The surface this binder covers is built from helices, a stretch of strand and nearby loops, with hydrophobic side chains lying among charged ones. It belongs to a DUF6538 domain-containing protein from Pacificimonas flava, and the binder is a 125-residue nanobody.

The target sequence: MPGPWPHPRSGMFYFRKAIPKDLRPWFEGRHEVKISLQTSDLELARARYAELDAECRQKLILAKSASSHT

The starting nanobody: QVQLQESGGGLVQAGGSLRLSCAASGRTDSIFAMGWFRQAPGKEREFVATILWEIGLPYYTDSVKGRFTISRDNAKNTVYLQMNSLKPDDTAVYYCAAIVRYSSDYRRPGSYDYWGQGTQVTVSS

Every structure and effect here is computed, and none comes from a binding experiment. Residues are numbered straight along each chain, with no antibody numbering scheme. Swaps are always in the binder, and each mutant is built from and compared with the incumbent, the best design so far.

Does E54I improve affinity? In CDR2, E54 forms a salt bridge and a backbone hydrogen bond with target R30 and rests against target I35. No, predicted affinity drops. The mutant has no reliable bound pose, so its contacts are unknown. Isoleucine cannot pair with arginine's charge, and perhaps nothing in this design makes up for that.

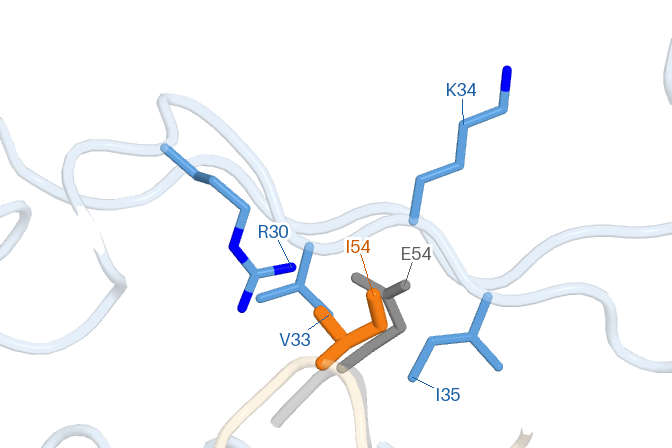
E54I laid onto the incumbent's pose near target R30, V33 and I35, with the old side chain gray, the new one orange and target residues blue. Here and below, any dashes link polar atoms that lie close in one sampled model; only those that persist from model to model count as bonds in the text.

Does L57S make a weaker binder? L57, also in CDR2, lies against target E55, Q58 and K59. Not weaker; much stronger, in fact, by prediction. The small, polar serine only grazes target E55 and K59, so the contacts don't explain the gain. L57S is carried forward.

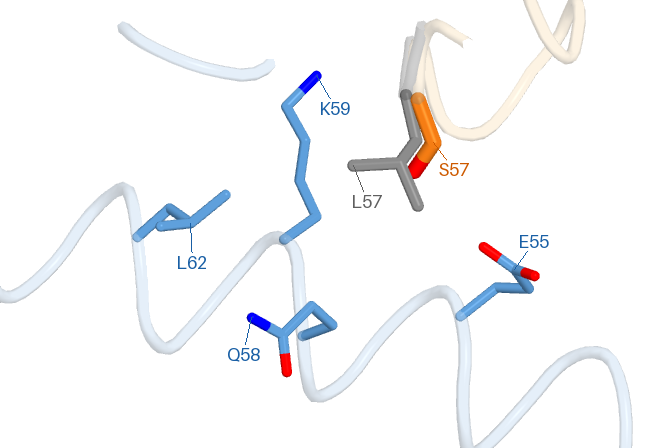
L57S beside target E55, Q58, K59 and L62.

Do I55Y and Y102Q together damage binding? I55 nestles against target I35, E55, C56 and K59, with a backbone hydrogen bond to the last. In CDR3, Y102 lies on target R48 and L52 and hydrogen-bonds with target Q38, E51 and the R48 backbone. They do; predicted binding suffers badly, and no dependable pose emerges. Tyrosine may crowd the space around position 55, or glutamine may be a poor substitute for the ring at 102. This mutant can't separate the two.

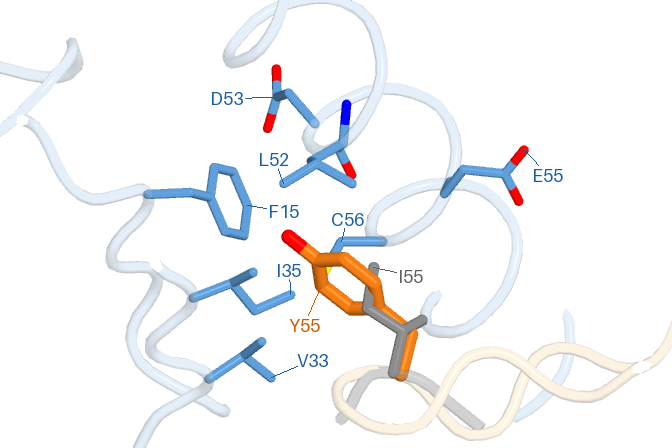
I55Y laid onto the incumbent's pose among target I35, L52, E55 and C56.

Would R101S with Y102A leave binding unaffected? R101 only brushes target Q38, while Y102 reaches across target Q38, R48, E51 and L52. No, predicted binding falls sharply, and the pose is uncertain. Alanine has neither ring nor hydroxyl, which makes it the natural suspect, though the serine may contribute.

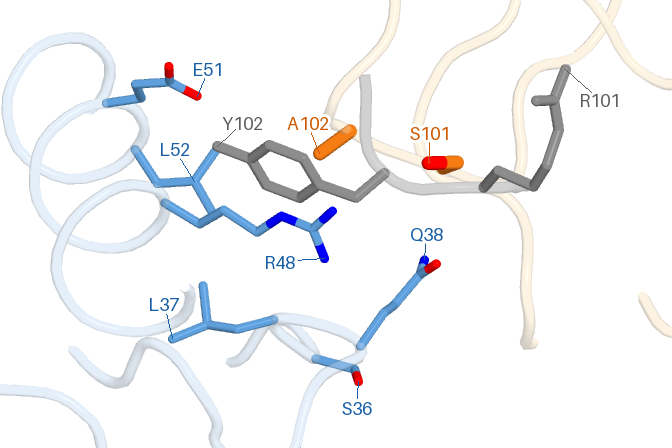
R101S and Y102A laid onto the incumbent's pose near target Q38, R48, E51 and L52.

Can R101P improve affinity? R101 has just that light touch on target Q38, and sits between V100 and Y102, which both make backbone hydrogen bonds to the same residue. No, computed affinity drops steeply, with no trustworthy pose. Proline restricts the backbone and removes an amide hydrogen, so it may bend this part of CDR3 out of its binding shape.

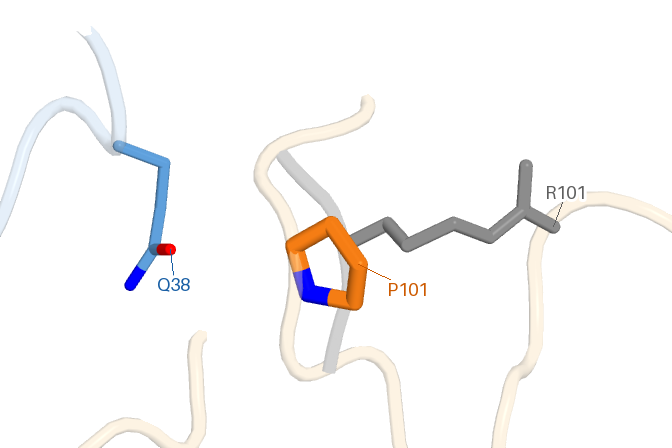
R101P next to target Q38.

Does pairing E54I with Y106R weaken the binder? E54 still has its salt bridge to target R30, and Y106 in CDR3 scarcely reaches target E55. Not weaker; the prediction is stronger. R106 forms a salt bridge with target E55, and I54 settles against target R30 and I35. Elsewhere, I55 meets target L52, N74 hydrogen-bonds to target R30, and S104 to target E51.

Since E54I alone lost ground, the arginine looks like what makes the difference, perhaps by anchoring a pose in which isoleucine fits. Y106R is not tested alone, however. Both swaps join the incumbent.

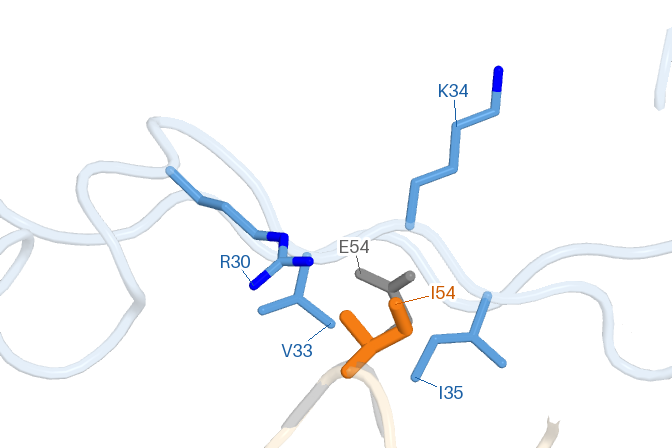
E54I beside target R30, V33, K34 and I35.

Is binding damaged by I54E plus R101P? I54 leans on target R30 and I35, and R101 skims target Q38. It is; modelled binding suffers heavily. E54 recovers its salt bridge and P101 presses against target Q38, but V100 and Y102 lose their backbone hydrogen bonds to that residue, and N74 loses its bond to target R30. This fits the idea that proline distorts CDR3, although the glutamate's share is unknown.

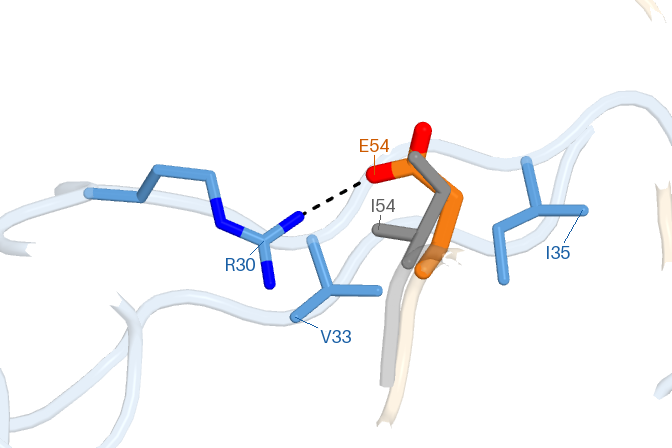
I54E beside target R30, V33 and I35.

Is it true that S57L would leave binding unchanged? S57 makes only glancing contact with target E55 and K59. No, binding is predicted to rise. Leucine again covers target E55, Q58 and K59. The backbone hydrogen bond to target K59 passes from I55 to G56, and I55 draws away from target L52 and E55. Framework R72 now rests on target E28, though D73 also comes near that like charge.

The opposite swap helped earlier, so the preference at 57 seems to depend on what sits at 54 and 106. Leucine is carried forward.

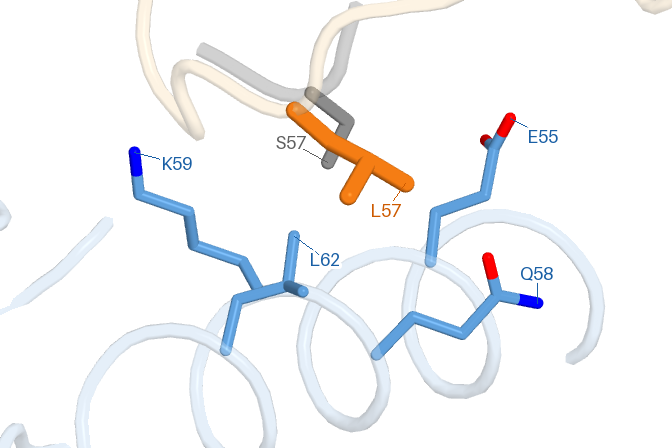
S57L beside target E55, Q58, K59 and L62.

Do L52W and I55Y improve affinity? The binder's L52 lies against target E55, and I55 against target I35, C56 and K59. No, expected affinity is far lower, and no convincing pose is found. Putting large aromatic rings at both CDR2 positions may overfill the interface, but neither swap can be blamed individually.

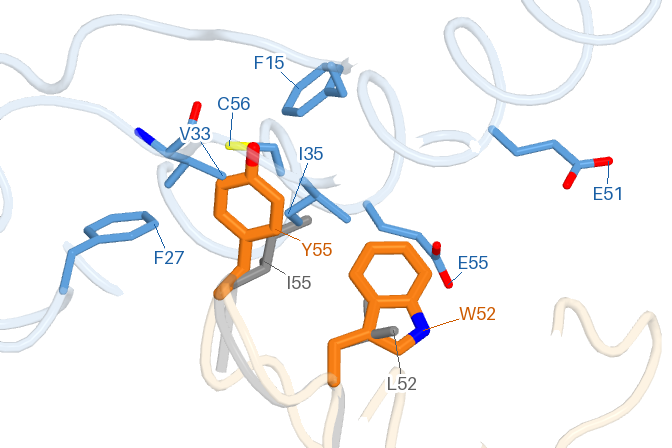
L52W and I55Y laid onto the incumbent's pose near target V33, I35, E55 and C56.

Does I54Q make this a weaker binder? In the incumbent, I54 fits against target R30, V33 and I35. Yes, it is predicted to be weaker. Glutamine hydrogen-bonds to target R30 and keeps touching target I35, but loses target V33, while R72 stops resting on target E28. In this background, hydrophobic contact appears to be worth more than the added hydrogen bonding.

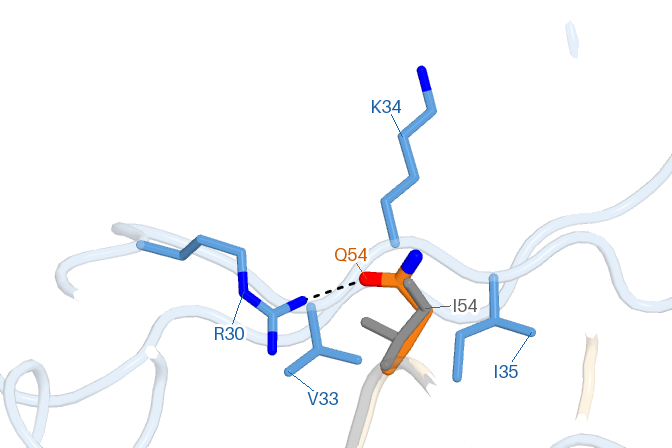
I54Q beside target R30, V33, K34 and I35.

Does R106N damage binding? R106 supplies the salt bridge to target E55. It does; computed binding suffers greatly. Asparagine, shorter and neutral, makes no lasting contact with the target. I54 also loses target V33 and R72 its packing against target E28, suggesting that the bridge helps seat distant parts of the binder.

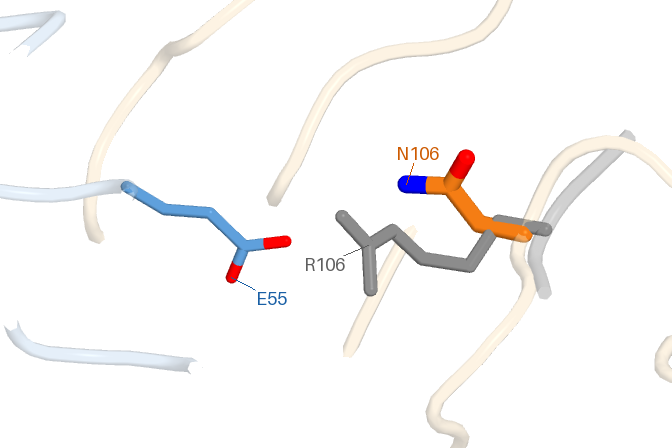
R106N near target E55.

Would P58R and Y59K leave binding as it is? Within CDR2, P58 has no consistent target contact, and Y59 hydrogen-bonds to target E55. No, predicted binding drops a long way. R58 finds no partner, K59 of the binder hardly reaches target E55, and R72 no longer lies against target E28. A positive charge near that glutamate is apparently not enough. The cost could come from the lost tyrosine bond, the lost rigidity of proline, or both.

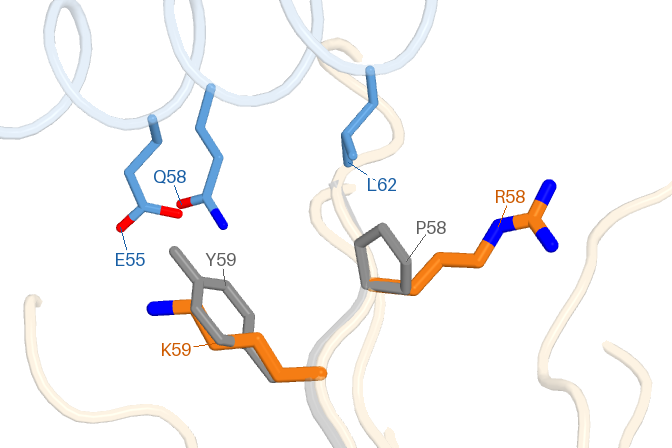
P58R and Y59K near target E55, Q58 and L62.

Is affinity improved by L57P? L57 spans target E55, Q58 and K59. No, modelled affinity is much lower. Proline keeps only target K59. Although I55 gains contact with target V33 and Y59 with target E55, G56 loses its backbone hydrogen bond to target K59, and N74 its own to target E28. Since serine once did well here, backbone strain is a likelier cause than small size alone.

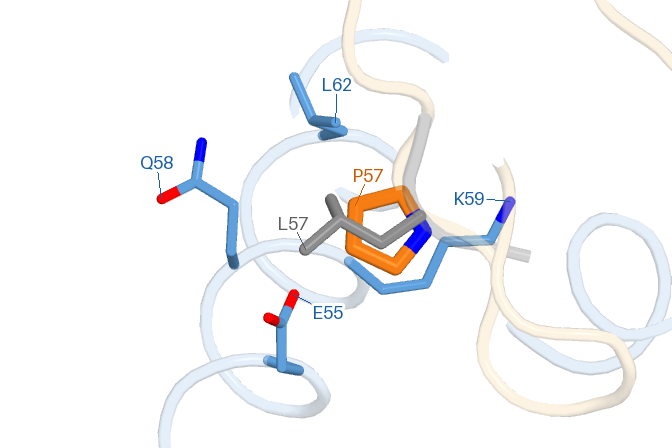
L57P beside target E55, Q58, K59 and L62.

Does R101Y weaken the binder? R101 remains at the fringe of target Q38. Not weaker, just about equivalent in the prediction, so the incumbent stays. Tyrosine touches target Q38 just as lightly. That suggests the side chain here matters little, and that proline's trouble lay in the backbone.

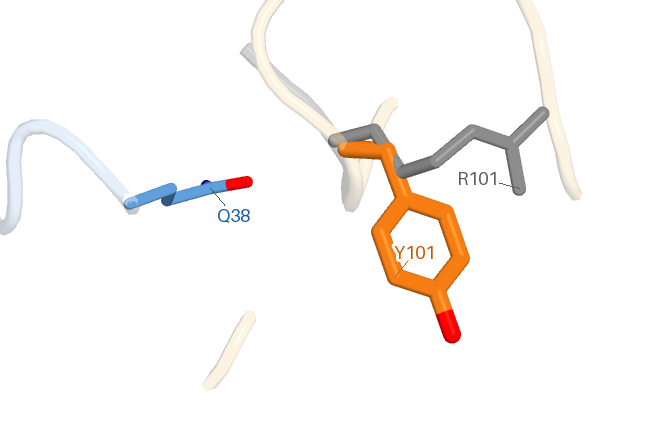
R101Y next to target Q38.

Is R106L damaging? The arginine it replaces is paired with target E55. It is; predicted binding suffers severely, and the pose becomes unreliable. Leucine offers bulk but no charge. Taken with the asparagine result, this points to a need for a long, positive side chain.

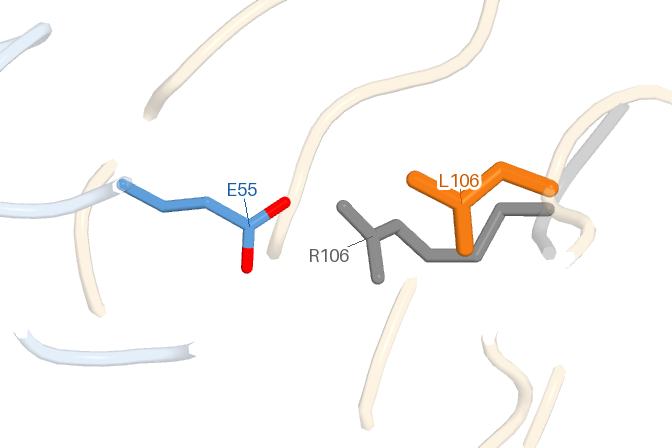
R106L laid onto the incumbent's pose near target E55.

Is it true that I54Y would make no difference? I54 sits against target R30, V33 and I35. No, expected binding falls a great deal. Tyrosine keeps target I35 and makes a backbone hydrogen bond to target R30, but loses target V33, and R72 again lifts from target E28. A long, flat ring probably suits this spot less well than a compact, branched side chain.

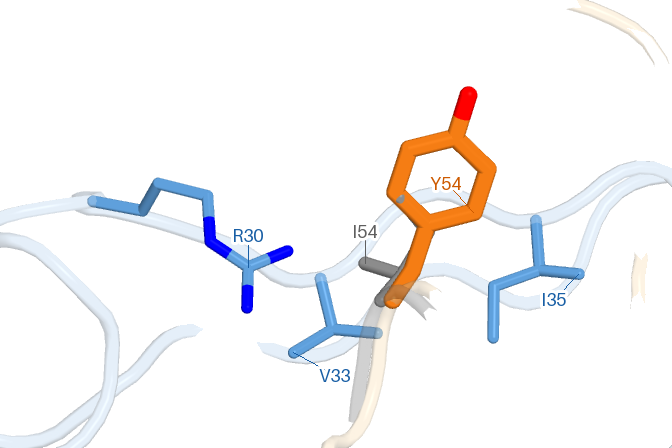
I54Y beside target R30, V33 and I35.

Can I55Y with G56E improve affinity? I55 is tucked against target I35, C56 and K59, and G56 hydrogen-bonds to target K59 through its backbone. No, predicted affinity drops sharply, with no credible pose. Glutamate might not tolerate a turn that glycine takes easily. Every mutant containing I55Y has fared badly, which casts suspicion on it, but each also carries another swap.

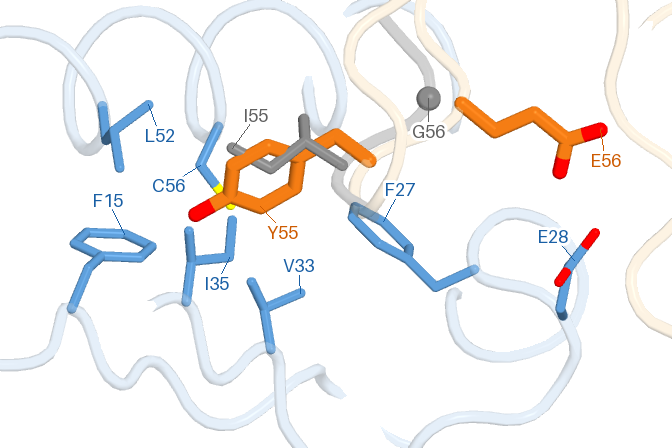
I55Y and G56E laid onto the incumbent's pose near target V33, I35, L52 and C56.

Does I54T give a weaker binder? The isoleucine's partners are still target R30, V33 and I35. Yes, a weaker one by prediction. Threonine keeps target I35 and forms a backbone hydrogen bond to target R30, but contact with target V33 goes, as does R72's packing on target E28. It branches like isoleucine, yet is probably too short and polar to fill the same space.

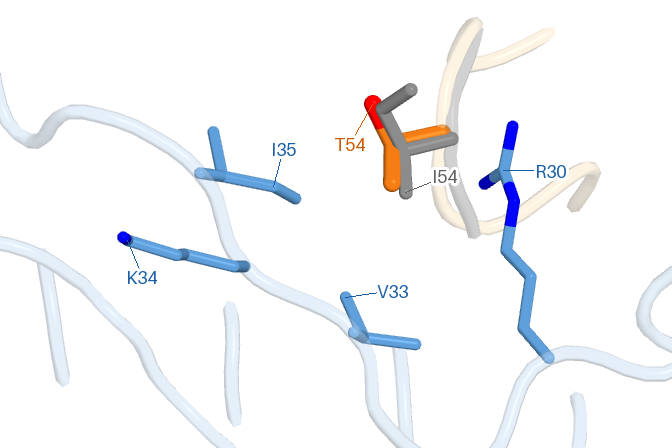
I54T beside target R30, V33, K34 and I35.

The best design overall differs from the start only by E54I and Y106R, with position 57 back at leucine. It is predicted to bind far better than the starting nanobody, and its interface is modelled with confidence.

Its sequence: QVQLQESGGGLVQAGGSLRLSCAASGRTDSIFAMGWFRQAPGKEREFVATILWIIGLPYYTDSVKGRFTISRDNAKNTVYLQMNSLKPDDTAVYYCAAIVRYSSDRRRPGSYDYWGQGTQVTVSS

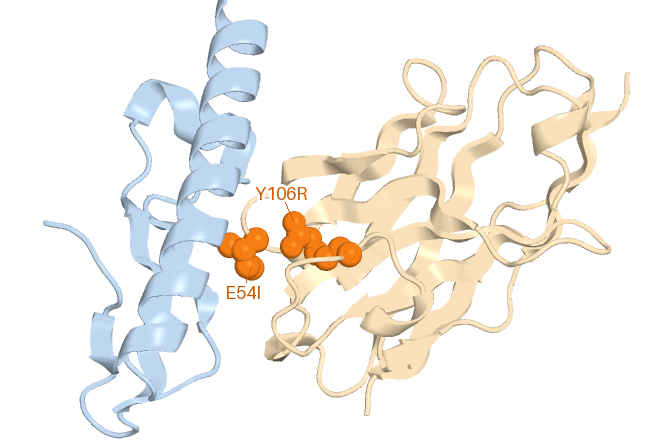
The final complex, with the target pale blue, the binder pale orange and the side chains that differ from the start as orange spheres.

So what does this target want? The predictions favor a binder that surrounds target E55, with arginine at 106 forming a salt bridge, Y59 a hydrogen bond, and the binder's L52 and L57 lying alongside. With that arginine present, they favor isoleucine at 54, against target R30, V33 and I35, and leucine over serine at 57. Without it, earlier designs preferred glutamate and serine, so these positions are best judged together.

The favored design also keeps F32 and I55 on the hydrophobic patch around target I35, G56 bonded to target K59, and framework R72 and N74 against target E28. Y102 lies on target R48 and L52 and hydrogen-bonds to target Q38 and E51. Changes at 55, 56, 59 and 102 all fared poorly, but only in pairs, so their individual importance is less certain. Position 101 accepts arginine or tyrosine.

The predictions argue against proline at 57 or 101, a neutral residue at 106, polar or aromatic replacements for I54 in the final design and, more tentatively, bulky rings at 52 and 55.